Researcher: The target is an archaeal HicB-like antitoxin domain-containing protein.

Target sequence: MELQLTAVLRKEDVGGYSSVCPELEVASQGETVDEAIENLKEATELYLEGAKELGVLNEKLSEAGIEIKEGCVRKSPVLTTPIHAVMPA

Starting nanobody, numbered sequentially: QVQLVESGGGLVQAGGSLRLSCAASGSKRVQFHYGWYRQAPGKQRDFLAVIKIDGSINYADSVKGRFTISRDNAKNTAYLQMNSLKVEDTAVYYCAASVSRNLDVPYWGQGTQVTVSS

Structure prediction before any mutation:
């Protein structure tokens, strides 16, 4: 069973990338986009494993607004969309 | 699986110093937020200090100015430098590590005993 979560990446001025899973507030990084994603996946899996070991996995998923549906990929409530903002003069 | 190993505890006279270490194993690519806690016999586990991945630090008022938390990312290790130790600092000291900023799903170490004698 897979859980579909969001990865938000940022290219850093000093090189490399930072990555965040906003649903669970987990962060990671990498030298490349692919590495930052893989490291974030590993960190997120450690979070979920830890929550299961503590008996709080369902509680943490519910707090993140994640619906669990049998036989399907579980989906996050996080939506992304661009916005346009006016720069100051 | 992540495992935490505390070290550096022991017996020390009041006014002395100790440096505790907490080494995280099980993943070399993942960085953690670290916290230090302690538990004296018959008492609840007390928060002492936290250091986040971004380097931000907070201390409990009871240890501010005496204890210093730090980290070495290359070694996946957190440290607690304890100065001016008092008999009331006697406790088992625990390290916690989490990938979550709030440390709400922590991995815990086994604890290391610190005993301060007068």
């Amino acid at each position: 069973m897979e859980l579909q979560l969001t990865a938000v990446l940022r290219k850093e001025d000093v090189g490399g990338y930072s990555s965040v899973c906003p649903e669970l507030e987990v962060a990671s990084q990498g030298e490349t986009v692919d590495e930052a994603i893989e490291n974030l996946k590993e960190a997120t899996e450690l979070y979920l494993e830890g929550a299961k070991e503590l008996g709080v996995l369902n509680e943490k998923l519910s707090e993140a607004g994640i619906e669990i549906k049998e036989g399907c990929v579980r989906k996050s409530p996080v939506l992304t969309t661009p916005i346009h903002a006016v720069m100051p003069a | 699986q992540v495992q935490l190993v505390e070290s550096g505890g022991g017996l020390v006279q009041a006014g002395g110093s100790l440096r505790l270490s907490c080494a995280a194993s099980g993943s070399k690519r993942v960085q953690f937020h670290y916290g230090w806690y302690r538990q004296a016999p018959g008492k609840q586990r007390d928060f002492l200090a936290v250091i986040k991945i971004d380097g931000s630090i907070n201390y409990a008022d009871s240890v501010k100015g005496r204890f210093t938390i730090s980290r070495d990312n290359a070694k996946n290790t957190a440290y607690l430098q304890m100065n001016s130790l008092k008999v009331e600092d006697t406790a088992v000291y625990y390290c916690a590590a989490s990938v979550s900023r709030n440390l709400d799903v922590p991995y815990w170490g086994q604890g290391t005993q610190v005993t301060v004698s007068s």

Modeller: All structures and effects described here come from computed predictions and may not reflect real binding.

Researcher: The first round mutates the binder from F to R at position 32 in CDR1 and V to T at 105 in CDR3. F32 packs on target L46, and V105 on target Y47, G50, A51 and K60. Does binding go down?

Modeller: Yes, it is predicted to drop, with no reliable pose. Both mutations put polar groups against a largely nonpolar helix surface, which may explain it.

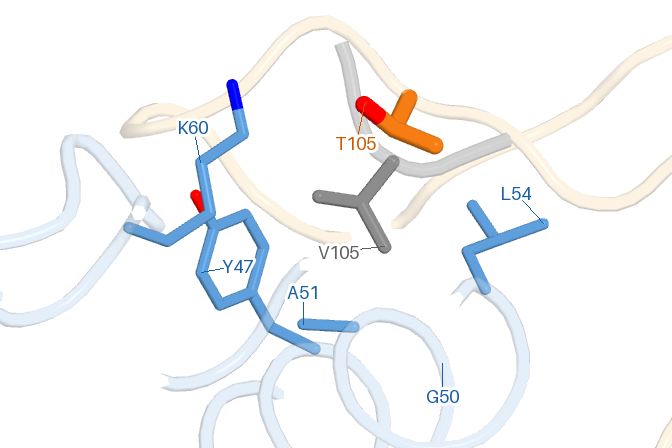
V to T at 105, overlaid on the earlier pose near Y47, G50 and A51, with the old side chain gray, the new orange and target residues blue. In every panel, a dashed line is a polar contact in that particular model; the text follows the consensus of the predictions, so the two can differ.

Researcher: Next come Q to I at position 31 and P to A at 106, which only graze target Q29 and L54, respectively. True or false: this binds less tightly than the reference, our best design so far.

Modeller: True, by prediction, and its placement is uncertain. Such faint contacts explain little, though proline may help shape CDR3.

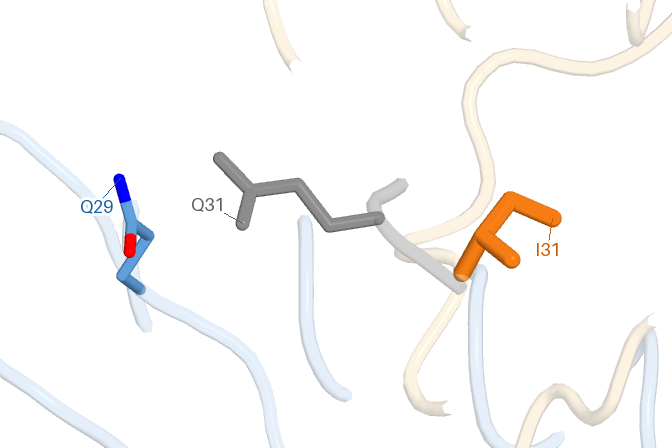
Q to I at 31, overlaid on the earlier pose beside target Q29.

Researcher: Take D to Y at position 104 and V to F at 105. D104 forms a salt bridge with target K60, and V105 sits on the helix. Less or more avid binding?

Modeller: Less avid, in the prediction, with no dependable pose. The charge pair is removed, and two rings may crowd the helix.

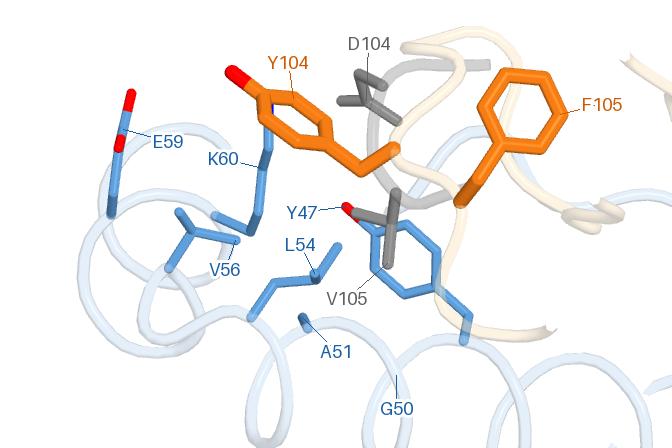
D to Y at 104 and V to F at 105, near target Y47, G50 and K60.

Researcher: In CDR3, S100 packs on target Y47 and R101 brushes E25. After S to H at position 100 and R to L at 101, how well does it bind?

Modeller: Probably better, so this becomes the reference. H100 hydrogen-bonds to target E25 and the L24 backbone, and packs on E25 and Y47. L101 makes a backbone-to-backbone hydrogen bond with E25 and packs on E25 and A27. Together they seem to fasten CDR3 along the target's strand.

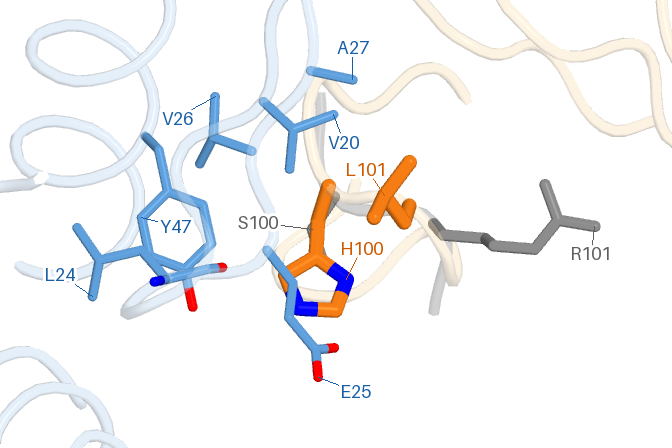
S to H at 100 and R to L at 101, near target L24, E25, A27 and Y47.

Researcher: Consider I to N at position 53 in CDR2, which rests on target A27, and H to I at 100, which bonds to L24 and E25. Worth synthesizing for tighter binding?

Modeller: No, it probably binds far worse, and no clear pose emerges. Isoleucine cannot make histidine's side-chain hydrogen bonds, and asparagine is less suited to nonpolar packing. Either could matter.

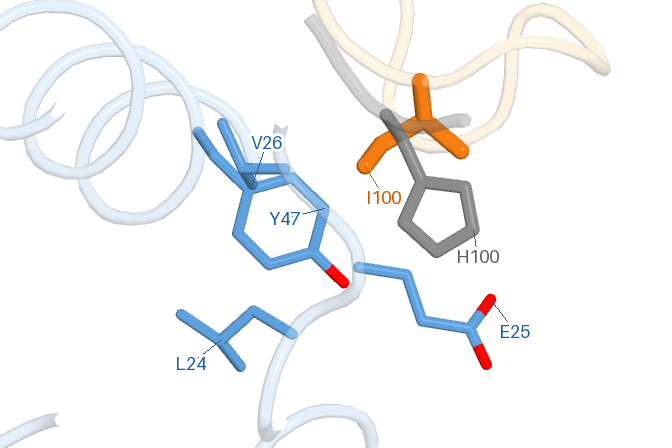
H to I at 100, near target L24, E25 and Y47.

Researcher: R29 hydrogen-bonds to target N39, while D104 pairs with K60 but lies near the like-charged E63. With R to K at position 29 and D to I at 104, does binding fall?

Modeller: Yes, it is expected to. The binder's K29 only skims N39 and E42, and I104 merely packs on K60. Relieving the repulsion apparently does not repay the lost hydrogen bond and salt bridge.

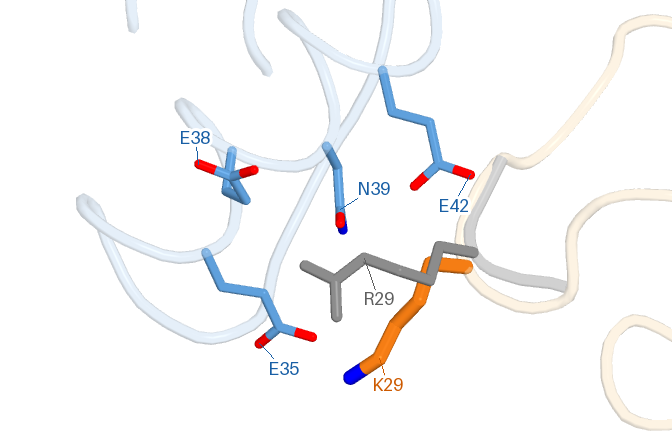
R to K at 29, near target N39 and E42.

Researcher: Now R to Y at position 29, H to V at 100 and L to M at 101. The old residues engage target N39 and the stretch around E25. True or false: binding weakens.

Modeller: True, and the predicted loss is large, with no trustworthy pose. Valine cannot reproduce histidine's hydrogen bonds, but three mutations leave the cause open.

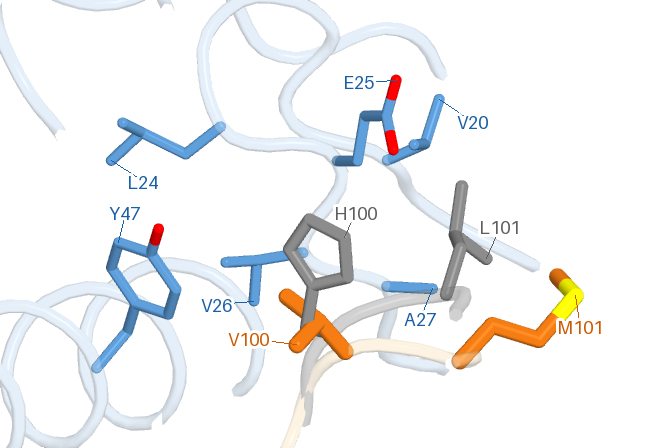
H to V at 100 and L to M at 101, near target E25, A27 and Y47.

Researcher: In CDR1, try K to S at position 28, which has no steady contact, and V to L at 30, which packs on target E42, A43 and L46. Less or more avid?

Modeller: More avid, as modelled, and both mutations carry forward. L30 keeps those contacts and reaches N39, while the binder's Y107 gains packing on L46. The binder's S28 makes no lasting contact, so fuller coverage of the helix by leucine is a plausible reason.

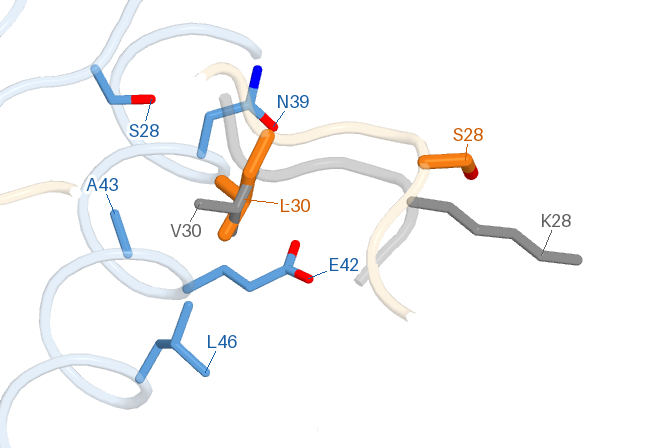
V to L at 30 and K to S at 28, with target N39, E42, A43 and L46.

Researcher: L30 now spans target N39 to L46, and H100 touches L24, E25 and Y47. How does it bind after L to V at position 30 and H to S at 100?

Modeller: Probably much less well. V30 loses N39, S100 keeps only Y47, and the binder's Q31 leaves target Q29. New hydrogen bonds from D104 to target Y47 and from Y107 to the L46 backbone do not appear to compensate.

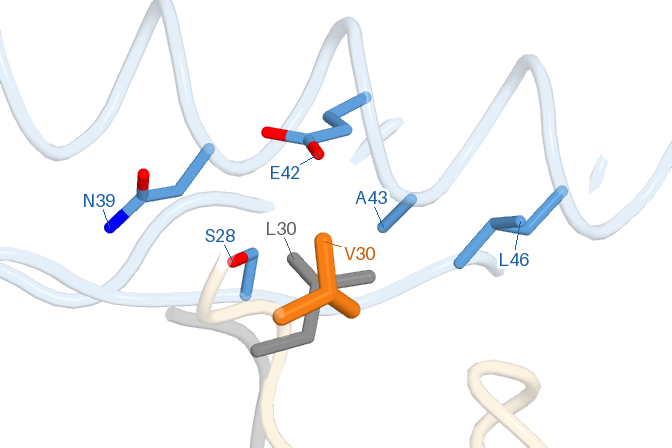
L to V at 30, near target N39, E42, A43 and L46.

Researcher: What about V to N at position 99 and N to G at 102? V99 packs on target V26 and A43 and pairs backbones with A27, while N102 hydrogen-bonds to E25. Worth making?

Modeller: No, predicted binding is far weaker. N99 keeps those contacts and even bonds to the A43 backbone, but G102 lets go of E25. Burying an amide among nonpolar residues may be costly, and glycine may loosen the loop.

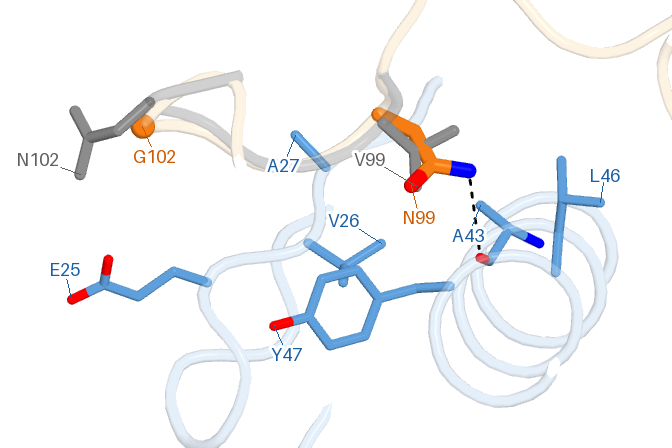
V to N at 99 and N to G at 102, near target E25, V26 and A43.

Researcher: This round has L to V at position 101, D to F at 104 and V to P at 105. The old residues contact the target's strand, K60 and the helix, respectively. Does binding go down?

Modeller: Yes, it is predicted to drop sharply, leaving the pose unresolved. The salt bridge cannot form, and proline could distort CDR3.

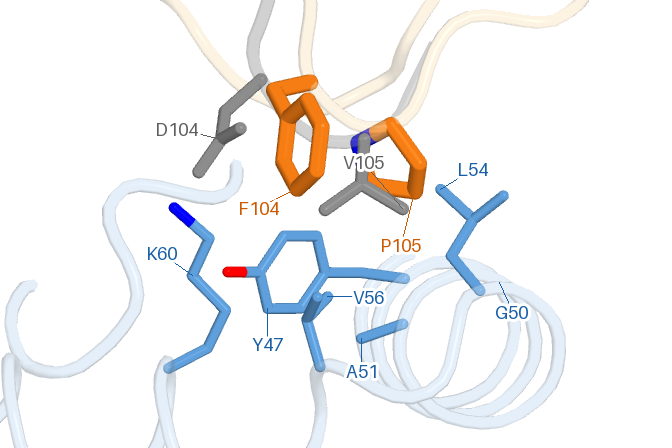
V to P at 105 and D to F at 104, near target Y47, G50 and K60.

Researcher: Take F to W at position 32, which lies on target L46, and V to K at 99, which lies on V26 and A43. True or false: this binds less tightly.

Modeller: True, far less by prediction, with no convincing placement. Lysine would bring charge into a nonpolar spot, and tryptophan may be too bulky.

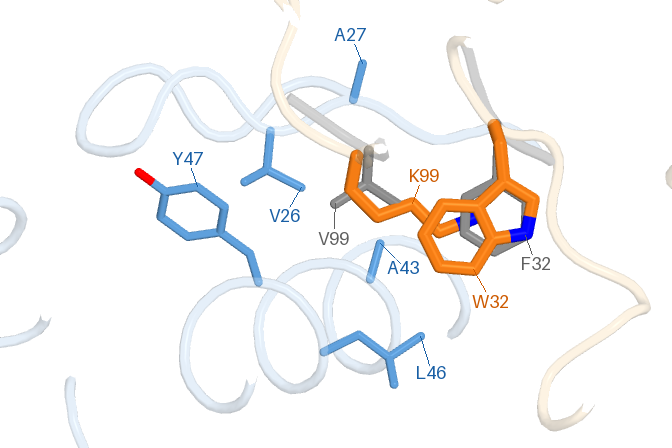
V to K at 99 and F to W at 32, near target V26, A43 and L46.

Researcher: Next are L to F at position 101, D to W at 104 and Y to K at 107. The old residues touch target E25 and A27, K60, and L46, respectively. Less or more avid?

Modeller: Much less avid, the prediction says, and the pose is uncertain. Giving up both the salt bridge and the ring on L46 may be responsible.

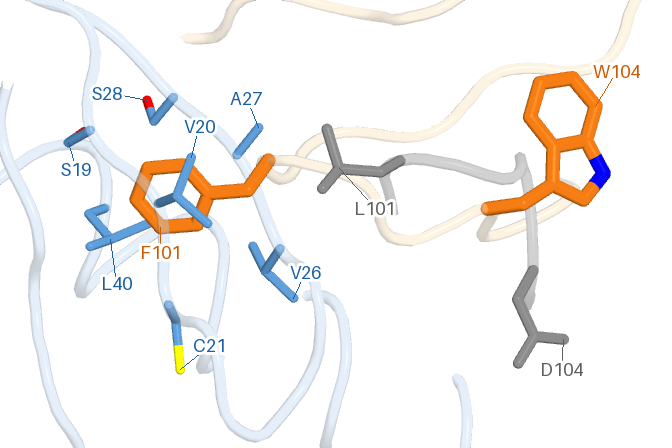
D to W at 104 and L to F at 101, overlaid on the earlier pose near target V20, V26 and A27.

Researcher: I53 lightly touches target A27 and Q29, and V105 lies against Y47, G50, A51 and K60. How is binding after I to F at position 53 and V to Y at 105?

Modeller: Probably far poorer, with no settled pose. Target G50 and A51 offer a flat surface that the binder approaches closely, perhaps leaving no room for a ring.

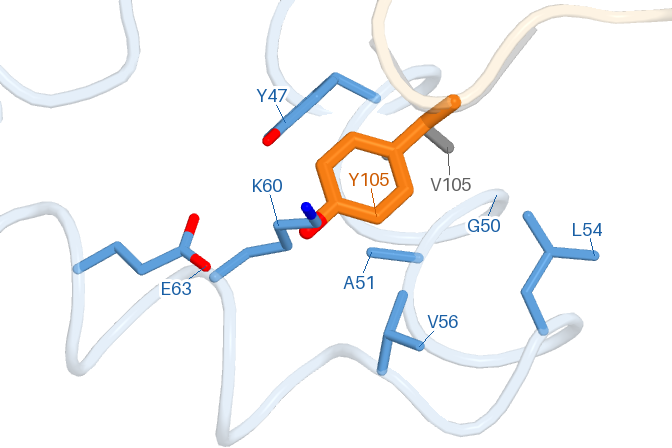
V to Y at 105, overlaid on the earlier pose near target G50, A51 and K60.

Researcher: Suppose we pair L to F at position 101, on target E25 and A27, with Y to H at 107, on L46. Worth synthesizing?

Modeller: No, it probably binds worse. F101 keeps leucine's contacts and adds V20, but H107 hardly reaches L46. N102 loses its hydrogen bond to target E25, while H100 gains one to E25 and D104 one to Y47. Thinner packing on L46 may tip the balance.

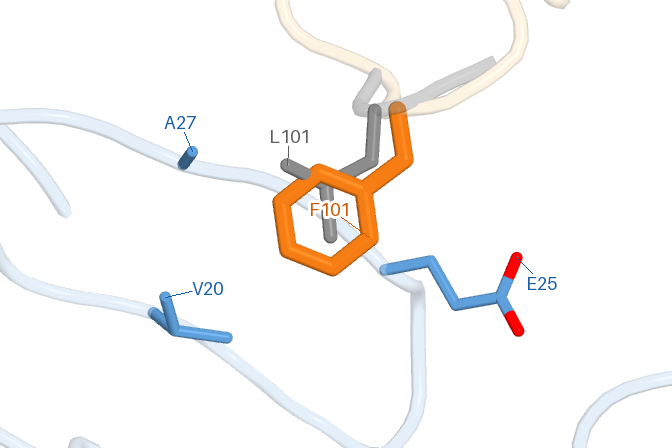
L to F at 101, near target V20, E25 and A27.

Researcher: The binder's S27 grazes target E42, and I53 grazes A27 and Q29. With S to G at position 27 and I to R at 53, does binding fall?

Modeller: Yes, steeply, as computed. G27 makes no stable contact, R53 only brushes target A27, S28 and Q29, and L30 loses its packing on E42. Glycine may unsettle CDR1, though these small shifts hardly explain so large a loss.

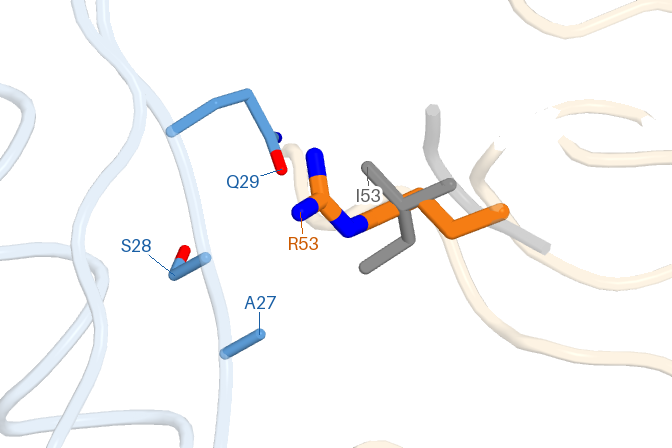
I to R at 53, near target A27, S28 and Q29.

Researcher: Now H to N at position 33, D to G at 54 and I to T at 57. H33 just reaches target A27, and the two CDR2 residues have no steady contact. True or false: binding weakens.

Modeller: False; it is predicted to tighten, making this the reference. None of the new residues holds a target contact, so the contacts do not explain the gain.

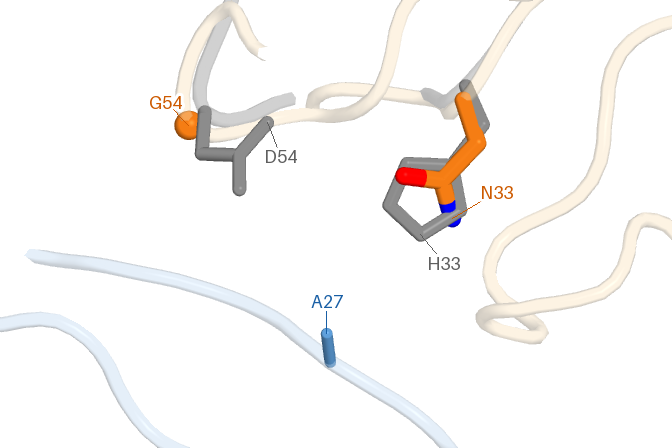
H to N at 33 and D to G at 54, with target A27.

Researcher: Consider N to R at position 102, which bonds to target E25, and V to F at 105, which packs on Y47, G50 and A51. Less or more avid?

Modeller: Far less avid, by prediction, without a reliable pose. Arginine might suit E25's charge yet be too long, and a ring at 105 may again crowd the helix.

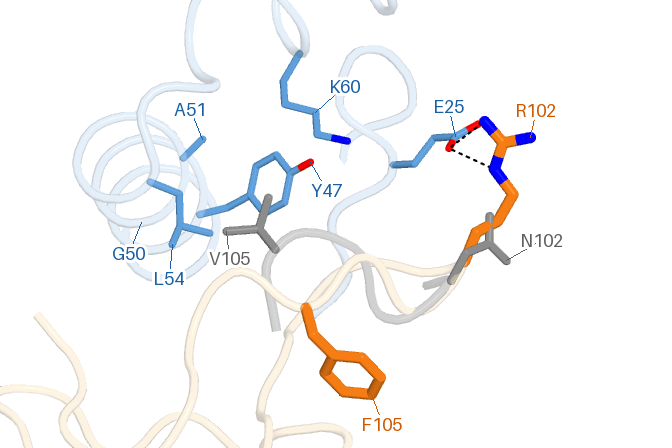
V to F at 105 and N to R at 102, near target E25, Y47, G50 and A51.

Researcher: Which design is best overall?

Modeller: The one from round 17, which also keeps the mutations of rounds 4 and 8. It is predicted to bind far better than the start, with moderate confidence in its interface.

Final sequence: QVQLVESGGGLVQAGGSLRLSCAASGSSRLQFNYGWYRQAPGKQRDFLAVIKIGGSTNYADSVKGRFTISRDNAKNTAYLQMNSLKVEDTAVYYCAASVHLNLDVPYWGQGTQVTVSS

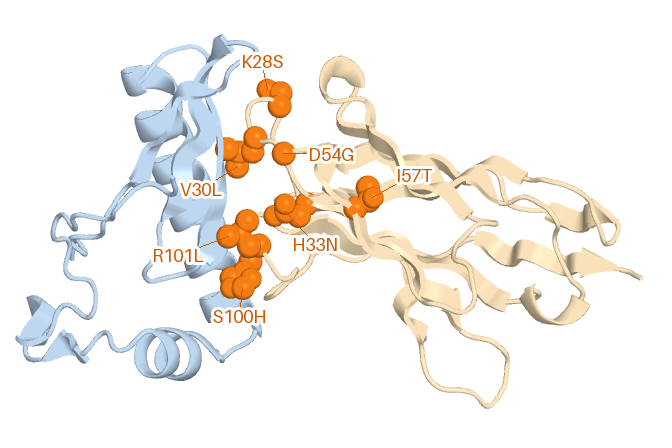
The final complex, with the target pale blue, the binder pale orange and side chains that differ from the start as orange spheres.

Researcher: What does this target want from a binder?

Modeller: The predictions favor a CDR3 that pairs with the target's strand while covering the neighboring helix. That means a compact nonpolar V99 against V26, A43 and Y47, a hydrogen-bonding H100 at the L24 backbone, L101 along E25 and A27, and a short polar N102 for E25. An acidic D104 meets K60, and a small nonpolar V105 fits over G50 and A51.

Along the helix, they favor R29 pairing with target E42, L30 reaching N39, and the rings of F32 and Y107 on L46. I53 adds nonpolar packing on A27.

Mutations always came in groups, so individual effects remain inferences. Still, the predictions argue against polar or charged side chains at 99, replacing histidine at 100, hydrophobic residues at 104, and rings, proline or threonine at 105.